A site that mixes exposed hydrophobic side chains with glutamates and polar amides poses a chemical problem: a binder must cover the nonpolar surface without stranding the polar groups away from water or a partner. Here such a site lies on a largely helical face of an HPt domain-containing protein from Aliivibrio, and the binder is a nanobody. All structures, and all gains, losses or ties in binding, are computed rather than measured.

Target sequence: MINIEMLDDMFGGDKEITQQLFELYLEENATTGDIILTQYESNDLSALFHTSHTLSGALGNLCEMDILPKIKEIEAAAKTENTPNKETIDTVIEGLNKIKEQMRNHLSS

Starting nanobody: QLQLVESGGGLVQAGGSMRLSCAASRNVENDLVGWHRQAPGKQRELVAKIYRGTTTYADSVKGRFTISRDNTKNTVYLQMNSLKVEDTAVYYCAAIDHLTVERYWGQGTQVTVSS

Here is the predicted structure of the unmutated complex.
């Protein structure tokens, strides 16, 4: 989950910056969970590394605190040409859905 | 990494016009790019932003300011018309990388509107 209070504090309470970040993330990451699953199922570890690396950076910059360690597990395994644990993949995909819901609820409030 | 360099600021009479430029060190056509300003003693505020052809403006500048982009030059512009003394501020270019969500700022350019 995103720590929205921490994220807002980083920008001096400027709620419009947080809204811009969420809008941008949702546009660019609408299907990232599906992409990760496809890359895992095809054993495309090079693509999975690049996807997880980029996602780790984005969620880190958004003060995400819950699934980020699991994304880093995927990144680390893929970097060394090892297949990540399926449970870790599933946990990340479910977490990404919850993050998208959190952002959408925030933008509509 | 992304570097942003503002230019085009200076002194202008009230009612006048000025165009600011933000040169980016790489292509930013998919990034969220915006202009912010900070007047003395005030908080920095968003003035205008552009993301994939969608533009948004602060209420205080609607109808007077226009943000635009030239992707062949990696440059974003702020056309400022009908300038008022209250538009006096340091104007900053900012961009958010569409992949990493990392935010970058330029150094700022001074705009001074005299009566």
């Amino acid at each position: 989950m995103i720590n929205i209070e921490m994220l807002d504090d980083m920008f001096g309470g400027d709620k419009e910056i947080t809204q811009q970040l969420f809008e941008l993330y949702l546009e660019e990451n609408a299907t990232t969970g599906d992409i990760i699953l496809t890359q895992y199922e095809s054993n495309d570890l090079s693509a999975l590394f690049h996807t997880s690396h980029t996602l780790s950076g984005a969620l880190g910059n958004l003060c995400e605190m819950d699934i980020l360690p699991k994304i880093k597990e995927i990144e680390a395994a893929a970097k060394t040409e090892n297949t990540p644990n399926k449970e870790t993949i599933d946990t990340v995909i479910e977490g990404l859905n919850k993050i998208k819901e959190q952002m959408r609820n925030h933008l509509s409030s | 990494q992304l570097q942003l360099v503002e230019s085009g600021g200076g002194l202008v009479q009230a009612g006048g016009s000025m165009r600011l430029s933000c040169a980016a060190s790489r292509n930013v056509e998919n990034d969220l790019v915006g202009w912010h300003r900070q007047a003395p003693g005030k908080q920095r505020e968003l003035v205008a932003k552009i993301y994939r052809g969608t533009t948004t403006y602060a209420d205080s500048v609607k109808g007077r300011f226009t943000i635009s982009r030239d992707n062949t030059k990696n440059t974003v512009y702020l056309q400022m018309n009908s300038l008022k003394v209250e538009d006096t501020a340091v104007y900053y270019c900012a961009a958010i990388d569409h992949l990493t969500v990392e935010r970058y700022w330029g150094q700022g350019t001074q705009v001074t509107v005299s009566s």

Numbering is sequential along each chain, not by an antibody scheme. Every substitution is made in the nanobody, on the best design so far, called the parent sequence.

## Trial 1: position 101

With CDR3 valine 101 changed to methionine, predicted binding far surpasses that of the starting design. Val101 rests against target Leu21, Ala58 and Leu62; Met101 keeps the last two and exchanges Leu21 for Leu24 and Tyr25. The longer nonpolar side chain probably fills this hydrophobic pocket better, and it is carried forward.

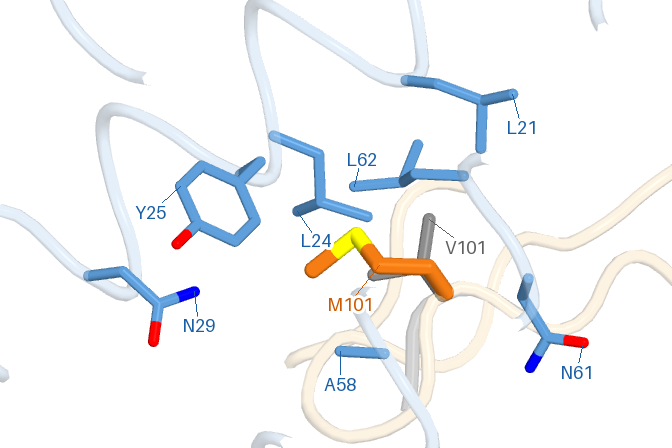
Valine 101 (gray) to methionine (orange), with target residues including Leu21, Leu24, Tyr25, Ala58 and Leu62 in blue. Only one of the repeated predictions is pictured each time, with dashes for its possible hydrogen bonds; some don't hold up in repeat predictions, and the text doesn't count them.

## Trial 2: position 100

The threonine 100 to leucine variant seems to match the parent sequence in computed affinity. Both residues hydrogen-bond to target Asn61 through the backbone. Leucine adds packing against target Thr54 and Gly57, but contacts elsewhere are both gained and lost, and Thr100 stays.

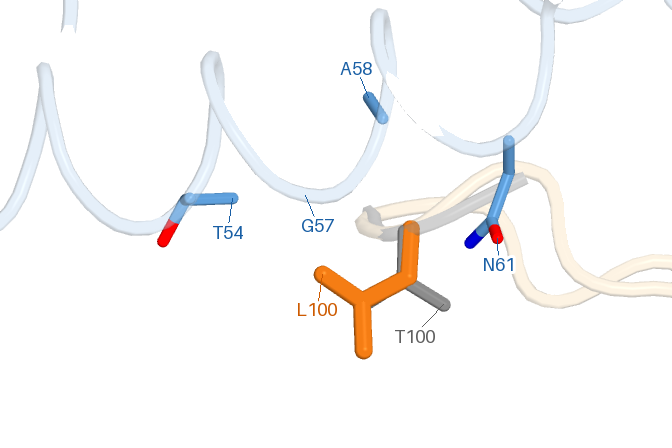
Threonine 100 to leucine, near target Thr54, Gly57 and Asn61.

## Trial 3: positions 51 and 103

Changing tyrosine 51 to valine and arginine 103 to histidine essentially leaves predicted binding as it was. In CDR2, Val51 loses the hydrogen bond to target Glu28 and only grazes Leu24 and Glu27. In CDR3, His103 keeps target Phe11 and Ile17 but not Leu21. The individual effects are unresolved, and neither substitution is kept.

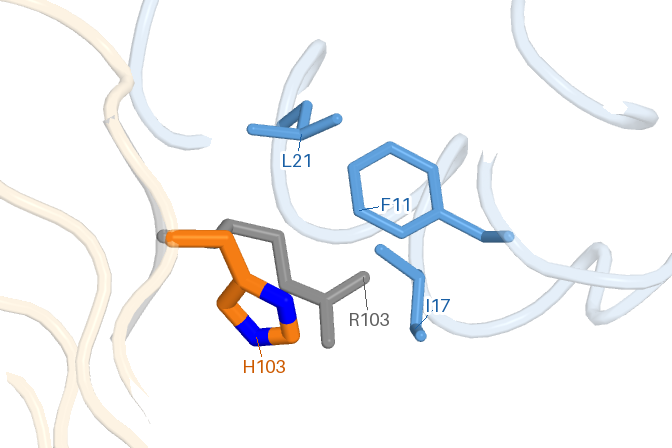
Arginine 103 to histidine, with target Phe11, Ile17 and Leu21.

## Trial 4: position 52

Modelled binding by the arginine 52 to asparagine variant resembles that of the parent sequence. The salt bridge from CDR2 to target Glu28 gives way to a faint contact with Glu27, suggesting that this charge pair contributes little. Arg52 remains.

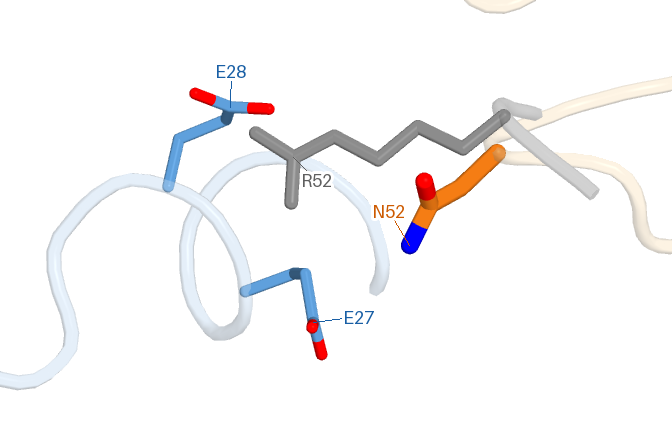
Arginine 52 to asparagine, beside target Glu27 and Glu28.

## Trial 5: position 51

With tyrosine 51 changed to lysine, predicted affinity appears unchanged. Lysine preserves the packing against target Leu24 and Glu27 and replaces the Glu28 hydrogen bond with salt bridges to both glutamates. The cost of desolvating the charges may cancel their attraction. Tyr51 is retained.

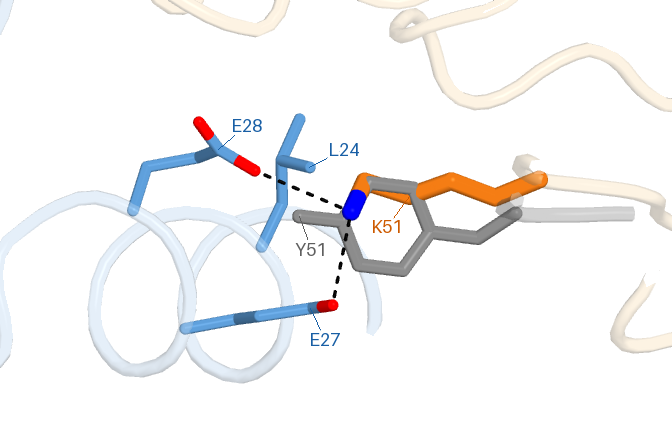
Tyrosine 51 to lysine, with target Leu24, Glu27 and Glu28.

## Trial 6: position 101

Changing methionine 101 to glutamine sharply reduces predicted binding. Glutamine reaches the same target residues, Leu24, Tyr25, Ala58 and Leu62, so the likely penalty is the burial of a polar amide among nonpolar groups. Met101 stays.

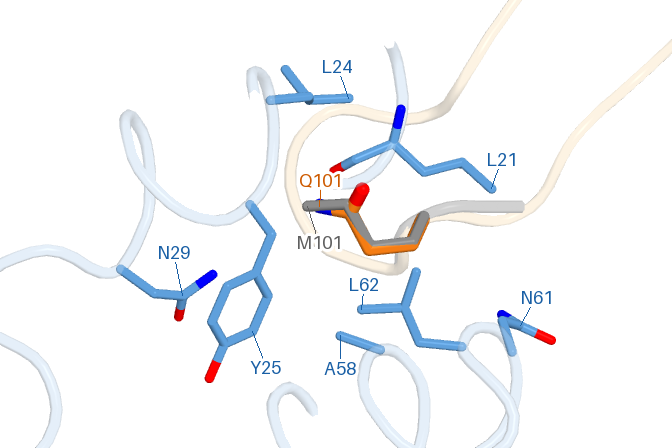
Methionine 101 to glutamine, among target Leu24, Tyr25, Ala58 and Leu62.

## Trial 7: positions 32 and 52

With leucine 32 changed to aspartate and arginine 52 to tryptophan, computed binding falls far behind that of the parent sequence, which is retained. Leu32 in CDR1 ordinarily lies against target Gln20 and Leu24, and Arg52 pairs with target Glu28. The variant cannot be placed reliably. A carboxylate near an acidic surface and a bulky indole are both plausible causes.

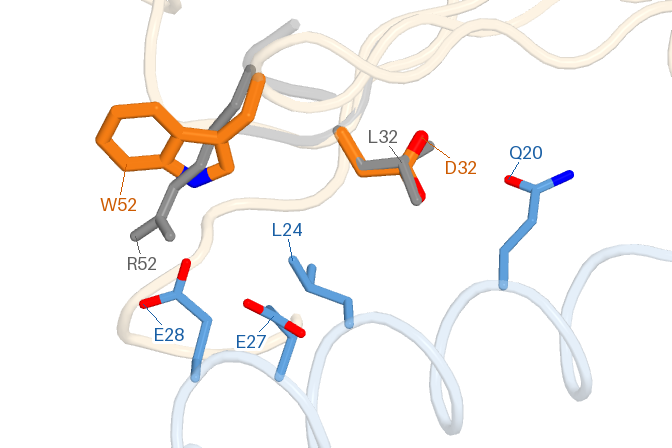
Leucine 32 to aspartate and arginine 52 to tryptophan, overlaid on the parent pose, with target Gln20, Leu24, Glu27 and Glu28.

## Trial 8: positions 97 and 99

The variant combining aspartate 97 to tyrosine with leucine 99 to phenylalanine has much lower predicted affinity and is set aside. Position 97 still only brushes target Leu24, Phe99 sits more firmly against target Thr54, and binder Glu102 loses a hydrogen bond to target Asn61. These modest CDR3 differences do not explain so large a drop.

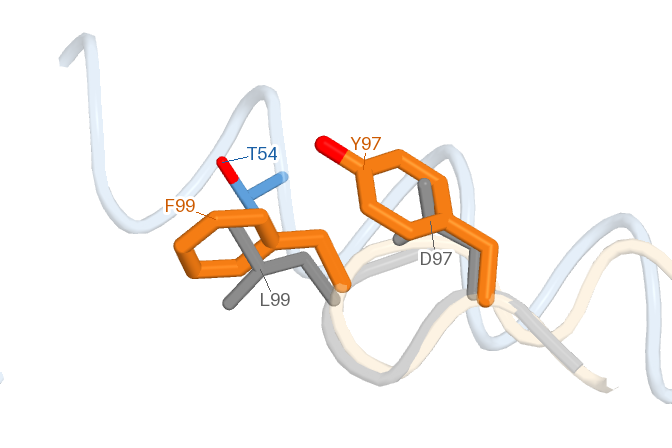
Aspartate 97 to tyrosine and leucine 99 to phenylalanine, with target Thr54.

## Trial 9: position 101

Changing methionine 101 to threonine greatly weakens modelled binding, and no dependable complex emerges. Short and polar, threonine is presumably a poor substitute for methionine against target Leu24, Tyr25, Ala58 and Leu62. It is not adopted.

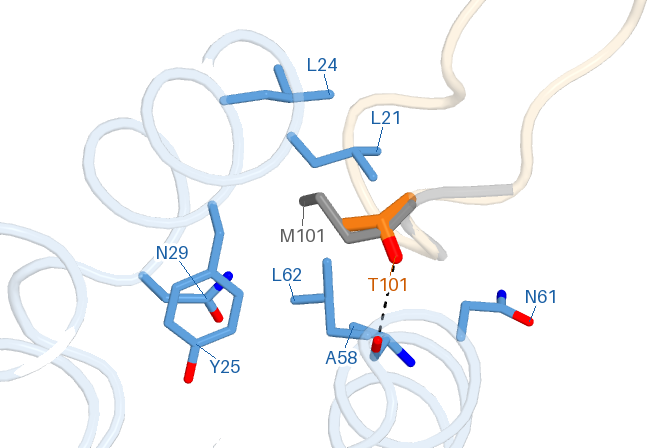
Methionine 101 to threonine, with target Leu24, Tyr25, Ala58 and Leu62.

## Trial 10: position 96

Predicted binding by the isoleucine 96 to leucine variant is close to that of the parent sequence. This CDR3 residue keeps target Gln20 and Leu21 while losing Leu24, so a similarly sized hydrophobe apparently suffices. Ile96 remains.

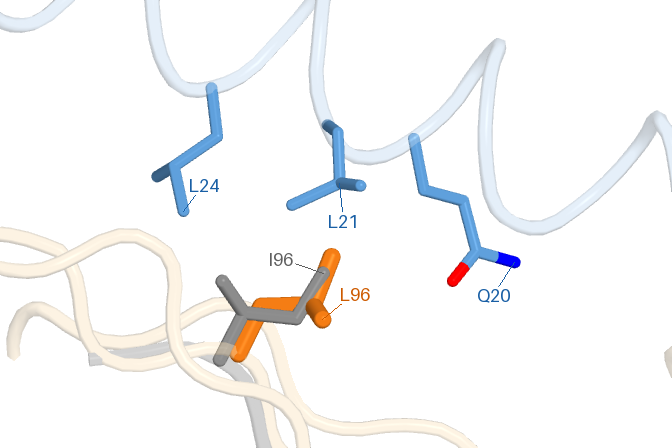
Isoleucine 96 to leucine, with target Gln20, Leu21 and Leu24.

## Trial 11: positions 30 and 96

With asparagine 30 changed to serine and isoleucine 96 to proline, expected affinity is far lower, and both are discarded. In the parent sequence, Asn30 in CDR1 scarcely reaches target Glu28, whereas Ile96 meets target Gln20, Leu21 and Leu24. Proline may distort the base of CDR3, but the variant's placement is uncertain and neither substitution is tested alone.

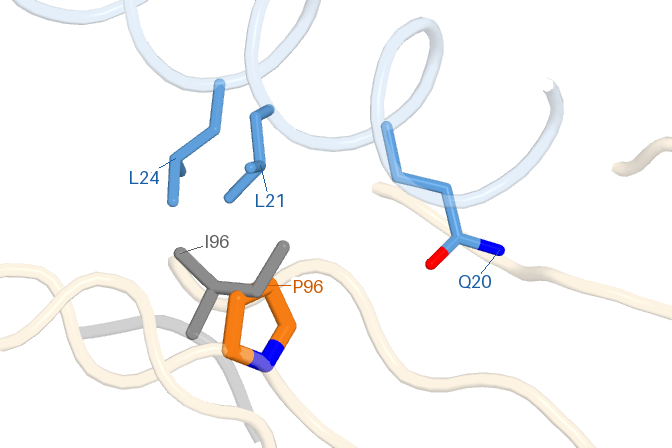
Isoleucine 96 to proline, with target Gln20, Leu21 and Leu24.

## Trial 12: position 49

Changing lysine 49 to proline cuts predicted binding severely and leaves no trustworthy bound model. Lys49 in CDR2 leans on target Gln20 and forms a salt bridge with Glu23. Proline lacks both the charge and a backbone amide hydrogen, so it may disrupt the contact, the local fold or both. Lys49 stays.

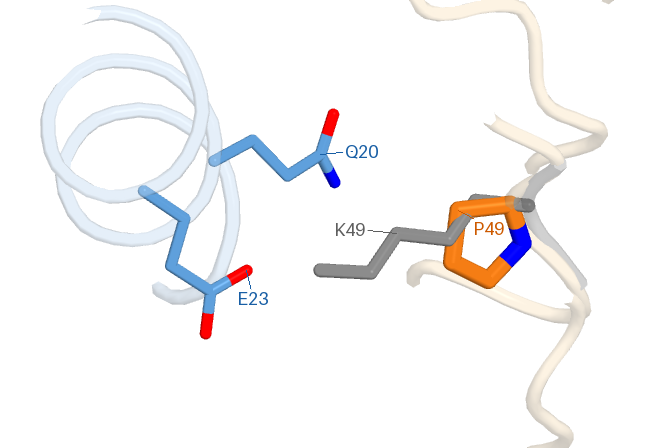
Lysine 49 to proline, overlaid on the parent pose, with target Gln20 and Glu23.

## Trial 13: position 103

Computed binding by the arginine 103 to lysine variant exceeds that of the parent sequence. Lysine retains target Phe11 and Ile17, gives up Leu21 and gains a hydrogen bond to Gln20. Its slimmer tip may suit this patch better than a guanidinium group. Despite some contacts lost elsewhere, Lys103 is carried forward.

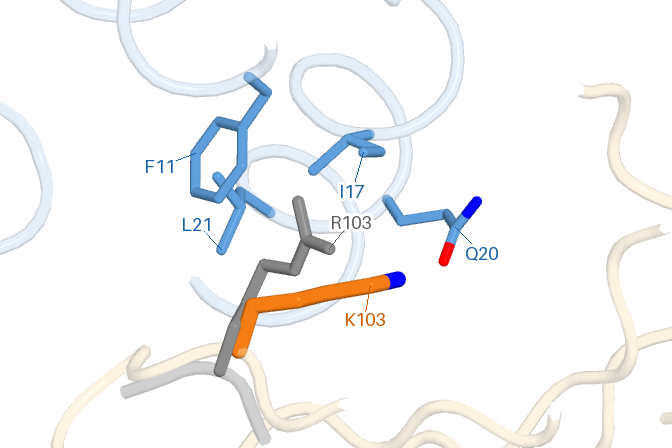
Arginine 103 to lysine, with target Phe11, Ile17, Gln20 and Leu21.

## Trial 14: position 102

The glutamate 102 to glutamine variant shows about the same predicted affinity. Either CDR3 residue makes only marginal contact with target Asn61, so the charge seems unimportant here. Glu102 is retained.

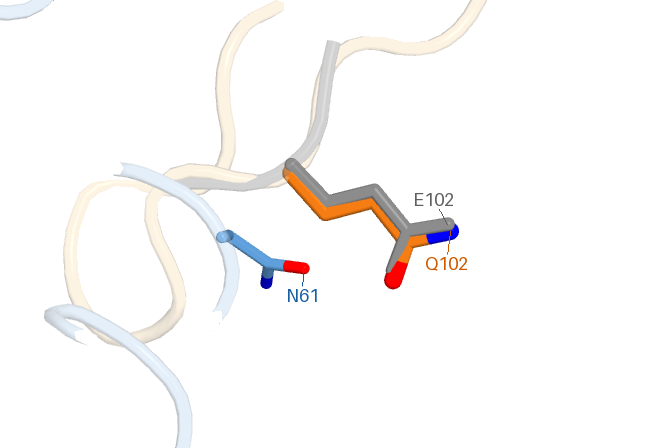
Glutamate 102 to glutamine, beside target Asn61.

## Trial 15: positions 100 and 103

Changing threonine 100 to histidine and lysine 103 to valine strongly boosts predicted binding, and both are carried forward. His100 preserves the backbone hydrogen bond to target Asn61. Val103 keeps target Phe11 but loses Ile17 and Gln20, while binder Leu46 and Lys49 settle against that glutamine. A compact, uncharged residue may seat better beside Phe11, although the gain cannot be assigned to either substitution.

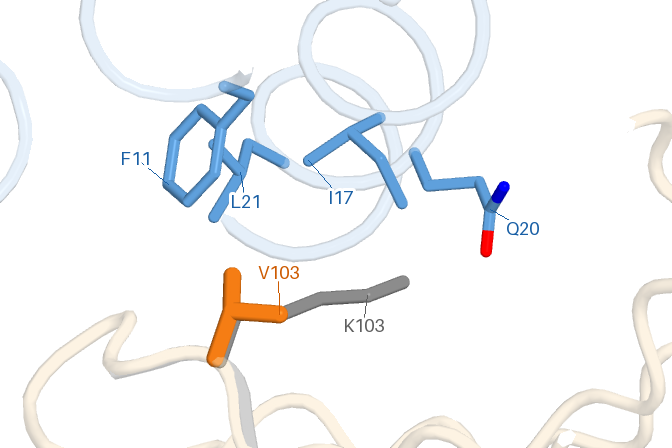
Lysine 103 to valine, with target Phe11, Ile17, Gln20 and Leu21.

## Trial 16: position 103

Modelled binding by the valine 103 to glycine variant trails far behind that of the parent sequence. Contact with target Phe11 disappears, and binder Leu46 no longer presses against target Gln20. Lost nonpolar packing and added backbone flexibility could both contribute. Val103 stays.

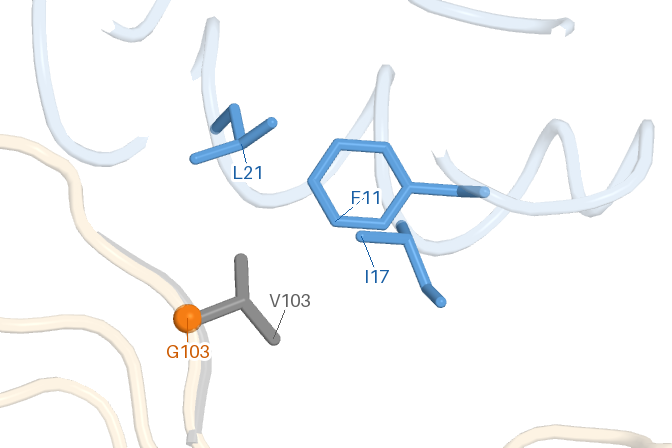
Valine 103 to glycine, with target Phe11, Ile17 and Leu21.

## Trial 17: position 101

With methionine 101 changed to phenylalanine, computed affinity appears much the same. The ring retains target Leu24, Tyr25, Ala58 and Leu62 and adds Leu21, consistent with a pocket that accepts either large hydrophobe. Met101 remains.

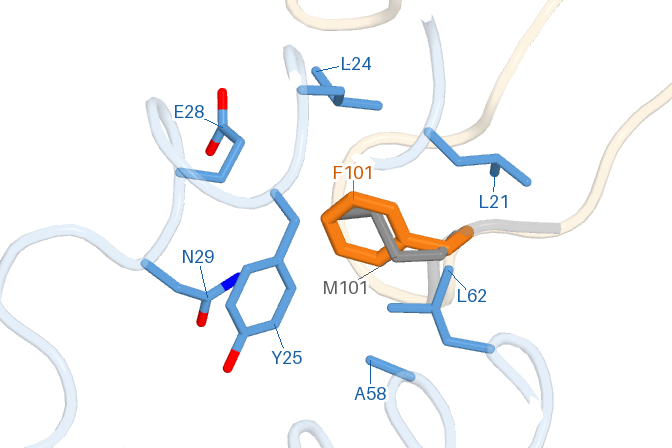
Methionine 101 to phenylalanine, among target Leu21, Leu24, Tyr25, Ala58 and Leu62.

## Final design and site preferences

The best design is that of trial 15, predicted to bind far better than the start, with a confidently modelled interface. Its net substitutions are threonine 100 to histidine, valine 101 to methionine and arginine 103 to valine.

Final nanobody: QLQLVESGGGLVQAGGSMRLSCAASRNVENDLVGWHRQAPGKQRELVAKIYRGTTTYADSVKGRFTISRDNTKNTVYLQMNSLKVEDTAVYYCAAIDHLHMEVYWGQGTQVTVSS

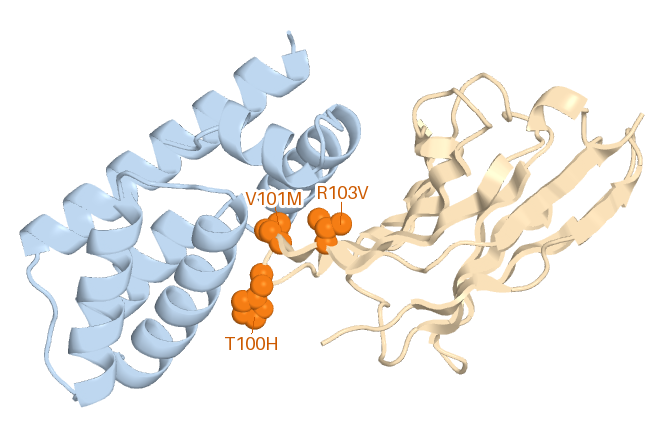
The final complex, with the target pale blue, the binder pale orange and side chains that differ from the start as orange spheres.

The predictions favor a binder that covers the target's hydrophobic surface with CDR3. Position 101 calls for a large nonpolar side chain, methionine or phenylalanine, against target Leu24, Tyr25, Ala58 and Leu62. Position 103 needs a side chain that reaches target Phe11, the best result coming from valine paired with His100. Position 96 takes isoleucine or leucine against target Gln20 and Leu21.

Around this core, binder Leu32 covers target Gln20 and Leu24, while binder Lys49, Tyr51 and Arg52 face target Glu23, Glu27 and Glu28. Adding salt bridges at 51 or removing one at 52 makes little predicted difference. The predictions disfavor short or polar residues at 101, glycine at 103 and proline at 49, along with three pairs tested only together: Asp32 with Trp52, Tyr97 with Phe99, and Ser30 with Pro96.